# Side-chain substitutions in a nanobody against a bacterial Fe2OG dioxygenase domain

A binder at this site must cover hydrophobic side chains that lie among charged ones on a helix, while also meeting the polar groups of neighbouring loops. The target is a bacterial Fe2OG dioxygenase domain-containing protein, and the binder is a nanobody. All structures and binding outcomes here are computed, and none comes from measurement.

Target sequence: MLEEEALYEYADPMSSINIHYARTGQELGWHFDNSSFAITLMIQEAEQGGVFEYISDMRNSAQGDMNYAGVERVLKGEVAAKQLSMPAGTLVMFRGRDAIHRVTPNEGETTRLLVVLAYNSQPGIALEPEAMKTFYGRIA

Starting nanobody: EVKLVESGGGLVQPGGSLRLSCAASGSISSYFVMGWYRQTPGKQRDLVADIFSSGSTRYGDSVKGRFTISRDNTKNTVYLQMNSLKPEDTAVYYCYGRDDNMLTYWGQGTQVTVSS

Numbering is sequential along each chain and follows no antibody scheme. The target helix presents Tyr68, Val71, Glu72, Leu75 and Lys76, and its loops contribute Trp30 through Asn34, Arg59 and Met66. The binder's CDR1 and CDR2 loops face the helix, while CDR3 reaches both helix and loops. Each round modifies the reference, the best design so far, and is compared with it.

## 1. Asp100 to Thr and Met102 to Trp

With Asp100 to Thr and Met102 to Trp in CDR3, the nanobody is predicted to bind more loosely. Thr100 keeps contact with target Tyr68 but loses Arg59 and Met66, and Trp102 lacks methionine's contact with target Leu75. The pose shifts, breaking hydrogen bonds to the backbone of target Trp30 and Phe32. The bulky indole may fit poorly, although neither substitution is isolated.

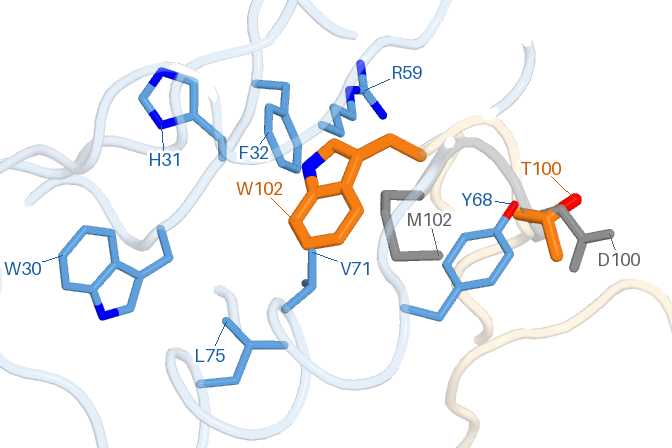
Asp100 to Thr and Met102 to Trp near target Arg59, Tyr68 and Leu75, with the old binder laid onto the new pose (old side chains gray, new ones orange, target residues blue). Dashes in these pictures mark polar contacts in a single prediction; the description keeps to bonds found in a majority of the models.

## 2. Ser54 to Ala and Thr104 to Ser

For predicted binding, Ser54 to Ala in CDR2 with Thr104 to Ser in CDR3 is about neutral, and the reference stands. Alanine removes the hydroxyl that bonds to target Glu72, while position 104, previously without steady contact, grazes target Arg138. That hydrogen bond therefore appears dispensable.

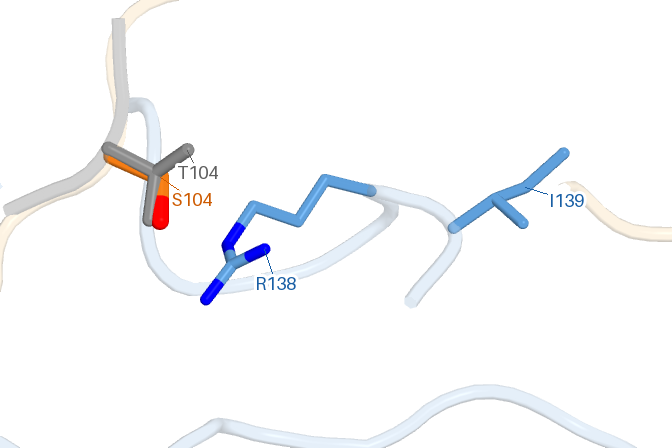
Thr104 to Ser beside target Arg138 and Ile139.

## 3. Phe32 to Leu and Asn101 to Ser

Changing binder Phe32 to Leu and Asn101 to Ser brings a computed loss in complex formation. The CDR1 ring rests against target Tyr68, Val71, Glu72 and Leu75, whereas leucine only brushes the helix. In CDR3, Ser101 gives up asparagine's hydrogen bonds to target Arg59 and the backbone of target Phe32. Binder Asp100 also releases Arg59.

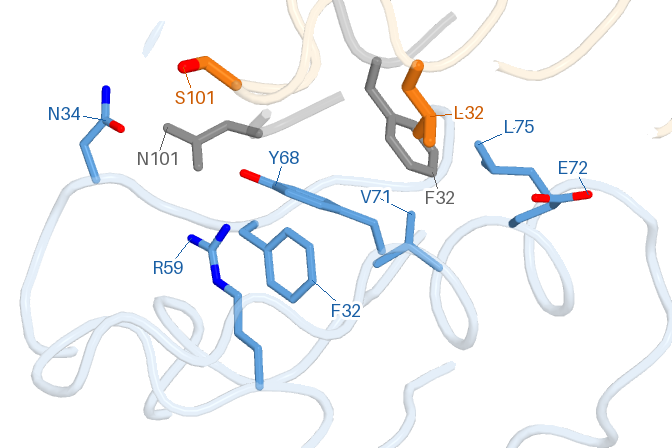
Binder Phe32 to Leu and Asn101 to Ser near target Phe32, Arg59, Tyr68 and Leu75.

## 4. Phe32 to Trp and Arg58 to Gln

A binder carrying Phe32 to Trp and Arg58 to Gln is expected to hold the target far more loosely. In the reference, Arg58 of CDR2 bonds to the backbone of target Leu75 and lies against Lys76. Shorter, uncharged glutamine might not reach, and tryptophan might crowd the helix, but the variant cannot be placed reliably.

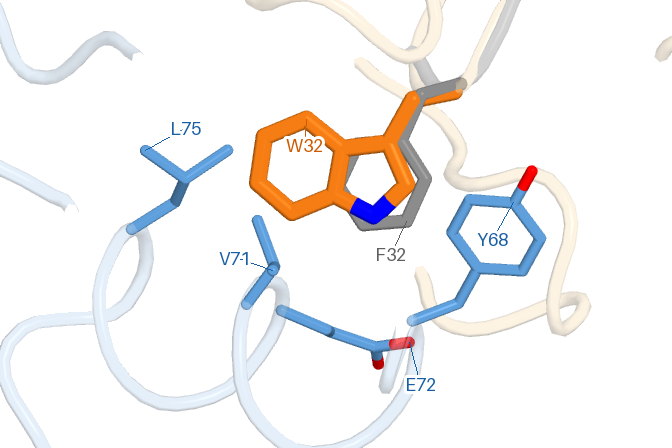
Binder Phe32 to Trp, laid onto the earlier pose, beside target Tyr68, Val71, Glu72 and Leu75.

## 5. Asn101 to Leu and Leu103 to Ile

As far as modelled binding goes, Asn101 to Leu with Leu103 to Ile is detrimental. Leu101 keeps the backbone pairing with target Phe32, but its side chain settles against Asn34 and cannot hydrogen-bond to Arg59. Binder position 103 has no steady contact in either form, making the lost amide a plausible, unproven cause.

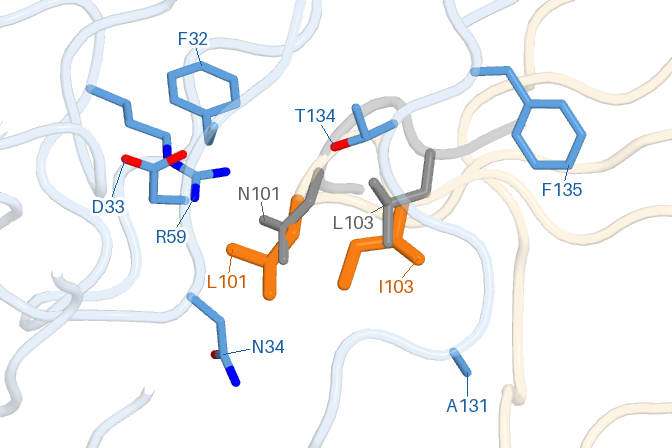
Asn101 to Leu and Leu103 to Ile with target Phe32, Asn34, Arg59 and Phe135.

## 6. Arg98 to Lys and Leu103 to Lys

Arg98 to Lys and Leu103 to Lys in CDR3 yield a predicted gain in complex formation, and both enter the reference. Lys98 drops arginine's hydrogen bond to the backbone of target Trp30 and only skims Leu75. Lys103 replaces a hydrophobic side chain with a charged one but still makes no lasting contact. The contacts do not explain the gain.

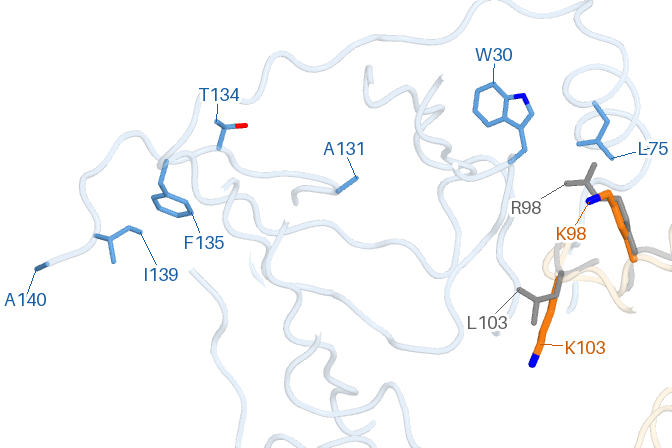
Arg98 to Lys and Leu103 to Lys with target Trp30, Leu75 and Phe135.

## 7. Asp100 to Gln and Asn101 to Phe

With Asp100 to Gln and Asn101 to Phe, modelled binding is looser. Gln100 holds target Tyr68 only through a backbone hydrogen bond. In a shifted pose, Phe101 takes over aspartate's contacts with target Arg59 and Met66, abandoning target Phe32 and Asn34. CDR3 appears to slip out of register.

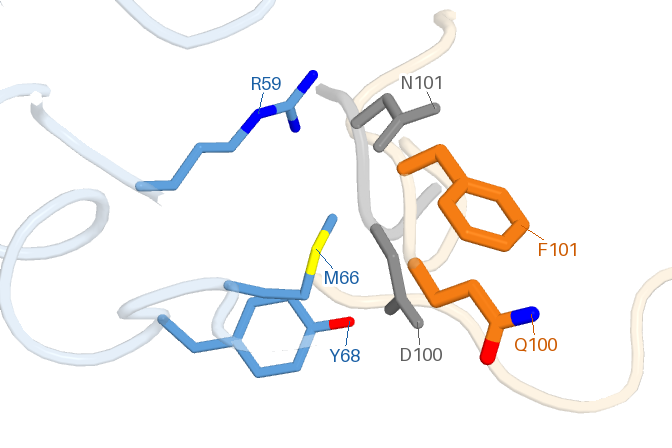
Asp100 to Gln and Asn101 to Phe near target Arg59, Met66 and Tyr68, with the old binder laid onto the new pose.

## 8. Asp99 to Ser and Met102 to Arg

For predicted affinity, Asp99 to Ser with Met102 to Arg is strongly detrimental. Binder position 99 makes no steady contact before or after. Met102 nestles among target His31, Phe32, Val71 and Leu75, while arginine keeps only His31 of these, reaching His20 and Leu28 and forming a salt bridge with Asp33. The pose shifts, and the new polar contacts apparently fail to compensate for leaving a largely hydrophobic patch.

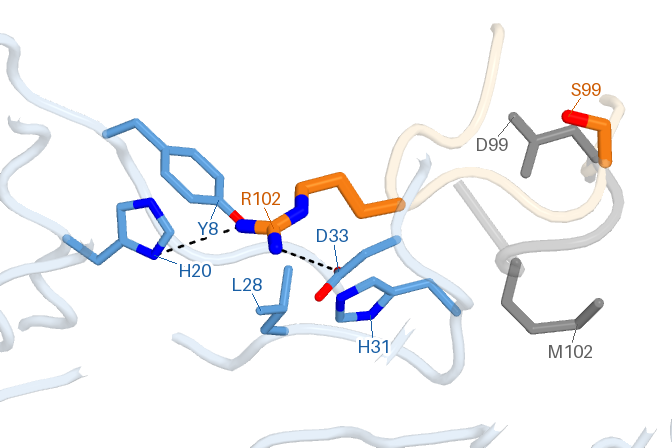
Asp99 to Ser and Met102 to Arg near target His20, His31 and Asp33, with the old binder laid onto the new pose.

## 9. Phe32 to His and Phe52 to Ala

Changing binder Phe32 to His and Phe52 to Ala causes a large computed loss in complex formation. Both original rings cover the target helix, with Phe52 of CDR2 lying across Glu72, Leu75 and Lys76. Making one polar and deleting the other probably removes much of that cover, though no dependable pose emerges.

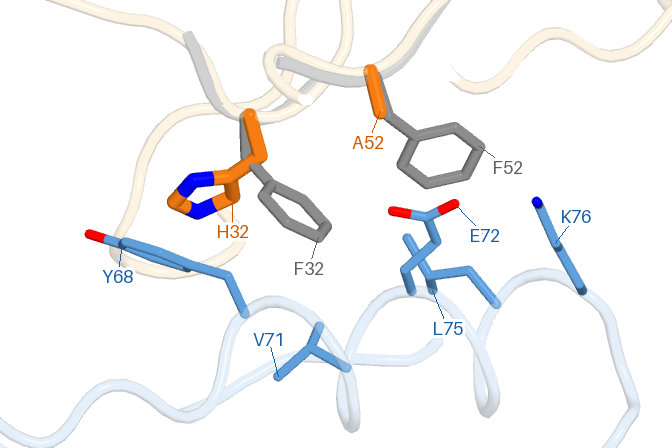
Binder Phe32 to His and Phe52 to Ala, laid onto the earlier pose, near target Tyr68, Glu72, Leu75 and Lys76.

## 10. Asn101 to Phe

Asn101 to Phe alone is predicted to loosen binding. The backbone pairing with target Phe32 survives, and the ring lies against that residue, Asp33 and Asn34. However, the hydrogen bonds to target Asn34 and Arg59 disappear, suggesting that extra packing cannot replace the amide here.

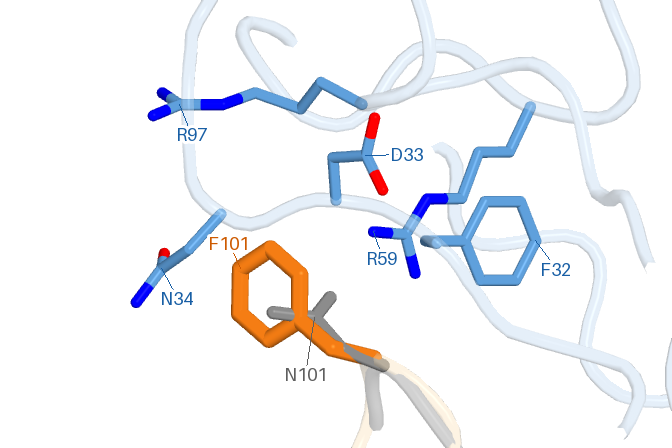
Asn101 to Phe among target Phe32, Asp33, Asn34 and Arg59.

## 11. Ser54 to Thr and Met102 to Leu

As far as computed binding goes, Ser54 to Thr with Met102 to Leu is roughly neutral, and neither is retained. The pose is different: position 54 trades target Glu72 for Asp65, and Leu102 meets target Ile55, Met58 and Val79. The tie therefore does not show that these conservative substitutions suit the original site.

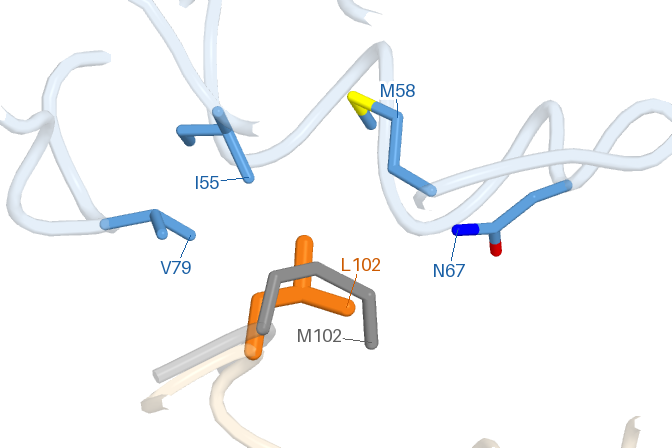
Met102 to Leu near target Ile55, Met58 and Val79, with the old binder laid onto the new pose.

## 12. Ser54 to Asp and Ser56 to Gly

Ser54 to Asp and Ser56 to Gly produce a large predicted loss in complex formation. Both CDR2 serines hydrogen-bond to target Glu72, and Ser56 also engages Lys76. Aspartate could repel the glutamate, while glycine removes a hydroxyl and adds flexibility. Without a trustworthy pose, both explanations remain tentative.

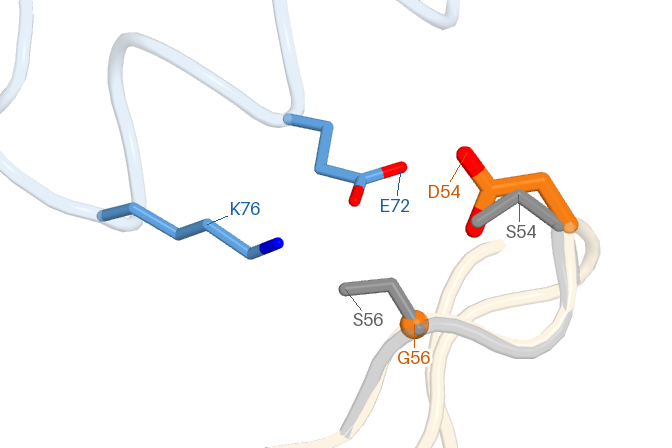
Ser54 to Asp and Ser56 to Gly, laid onto the earlier pose, beside target Glu72 and Lys76.

## 13. Ser54 to Tyr

With Ser54 to Tyr, the nanobody is expected to bind much more loosely. Tyrosine still bonds to target Glu72 and adds packing against it and Tyr68. Yet binder Phe32 loses target Glu72 and Leu75, and binder Phe52 loses Lys76. The large ring seems to prise its neighbours off the helix.

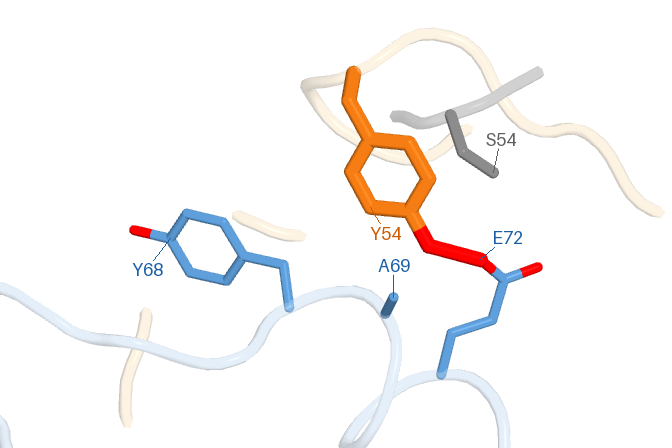
Ser54 to Tyr beside target Tyr68, Ala69 and Glu72.

## 14. Phe32 to Pro

For modelled affinity, binder Phe32 to Pro is beneficial, and it joins the reference. Of the ring's helix contacts, proline keeps only target Tyr68, and binder Met102 loses target Phe32. Reduced packing does not account for the improvement. Proline may instead restrain CDR1 in a favorable shape.

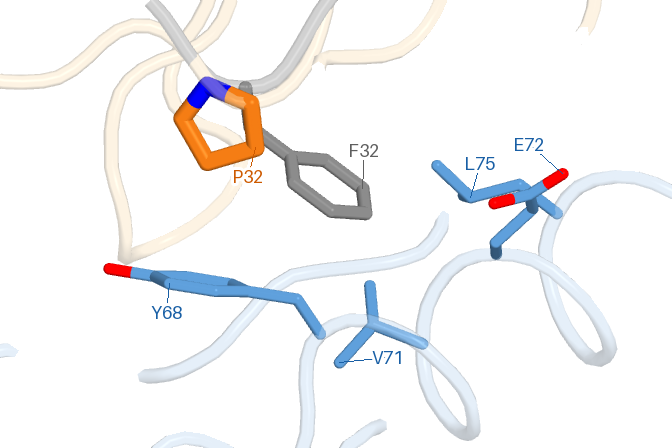
Binder Phe32 to Pro near target Tyr68, Val71, Glu72 and Leu75.

## 15. Phe52 to Arg and Asp100 to Glu

Phe52 to Arg and Asp100 to Glu lead to a large computed loss in complex formation. Arginine puts a charge where the ring covered target Leu75 and Lys76, and glutamate lengthens a side chain fitted against target Met66 and Tyr68. Either could be disruptive, but the variant's placement is too uncertain to tell.

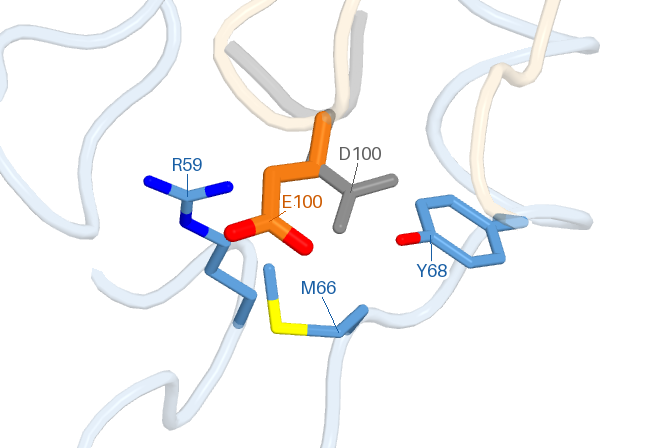
Asp100 to Glu with target Arg59, Met66 and Tyr68.

## 16. Phe52 to Leu

Phe52 to Leu gives looser predicted binding. Leucine still touches target Glu72 and Lys76 but misses Leu75. Despite new contacts elsewhere, binder Ser56 and Arg58 lose their hydrogen bonds to the helix. The broad aromatic ring thus appears both to cover Leu75 and to position its CDR2 neighbours.

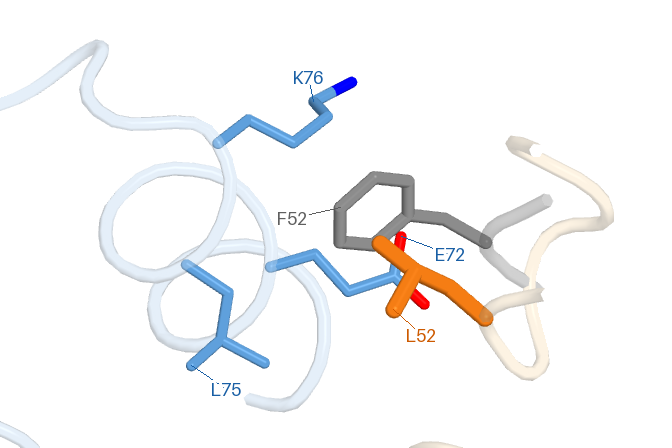
Phe52 to Leu beside target Glu72, Leu75 and Lys76.

## 17. Pro32 to Tyr and Asp100 to Glu

In terms of expected binding, Pro32 to Tyr with Asp100 to Glu is detrimental. Tyrosine adds packing against target Phe32 and Val71 and bonds to Arg59 and the Met66 backbone. However, the pose shifts, Glu100 loses target Tyr68, and binder Asn101 no longer rests against target Phe32. The disturbance to CDR3 may outweigh the added contacts.

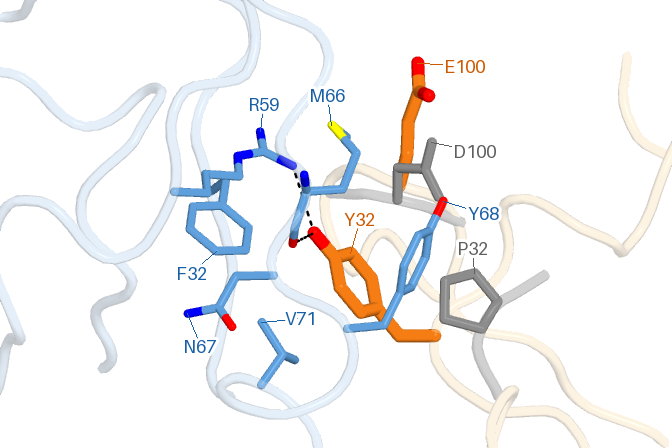
Pro32 to Tyr and Asp100 to Glu among target Phe32, Arg59, Met66 and Tyr68.

## 18. Pro32 to Leu and Ser56 to Asn

Pro32 to Leu and Ser56 to Asn bring a large predicted loss in complex formation. Leucine adds contact with target Val71, while Asn56 keeps a hydrogen bond to target Glu72 but not Lys76. These modest changes hardly explain so large an effect, and losing proline's rigidity may contribute.

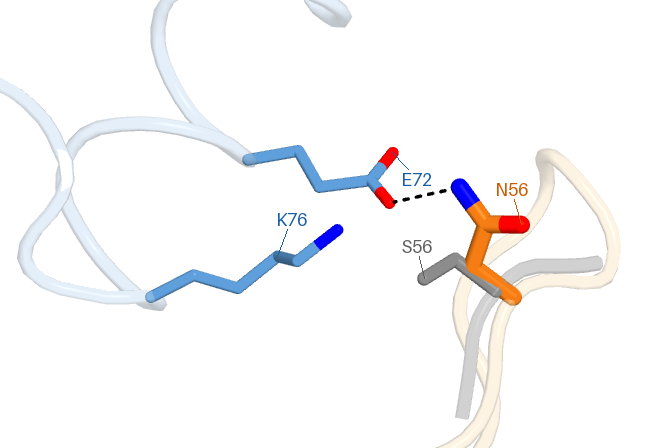
Ser56 to Asn beside target Glu72 and Lys76.

## The resulting design

The best design comes from round 14. It carries Phe32 to Pro, Arg98 to Lys and Leu103 to Lys, has a confidently modelled interface, and is predicted to bind more tightly than the starting nanobody.

Final sequence: EVKLVESGGGLVQPGGSLRLSCAASGSISSYPVMGWYRQTPGKQRDLVADIFSSGSTRYGDSVKGRFTISRDNTKNTVYLQMNSLKPEDTAVYYCYGKDDNMKTYWGQGTQVTVSS

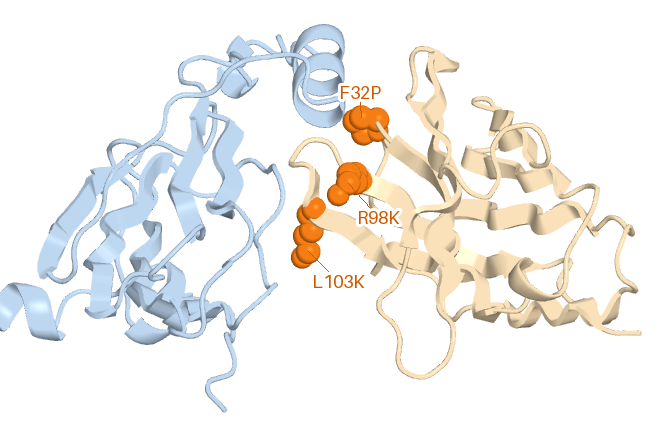
The whole final complex, with the target pale blue, the binder pale orange and the side chains that differ from the start as orange spheres.

## What the predictions favor

Against target Glu72, Leu75 and Lys76, the predictions favor an aromatic Phe52 in the binder, supported by hydrogen bonds from Ser56 and Arg58, although those two are never varied alone. Small size seems to matter more than hydrogen bonding at binder position 54. At binder position 32, proline is preferred to phenylalanine despite touching less of the target.

In CDR3, they favor short polar side chains at Asp100 and Asn101, facing target Tyr68, Arg59 and Asn34, and a flexible hydrophobic Met102 against target His31, Val71 and Leu75. Of these, only Asn101 is tested in isolation. Binder Lys98 and Lys103 are favored as a pair, for unclear reasons.

The binder substitutions to avoid are a bulky ring at 54, loss of the ring at 52 and a hydrophobic replacement at 101. Paired substitutions also argue against negative charge at 54, positive charge at 52 or 102, and longer side chains at 100. Added contacts tend not to improve predicted binding when they displace those already holding the helix and loops.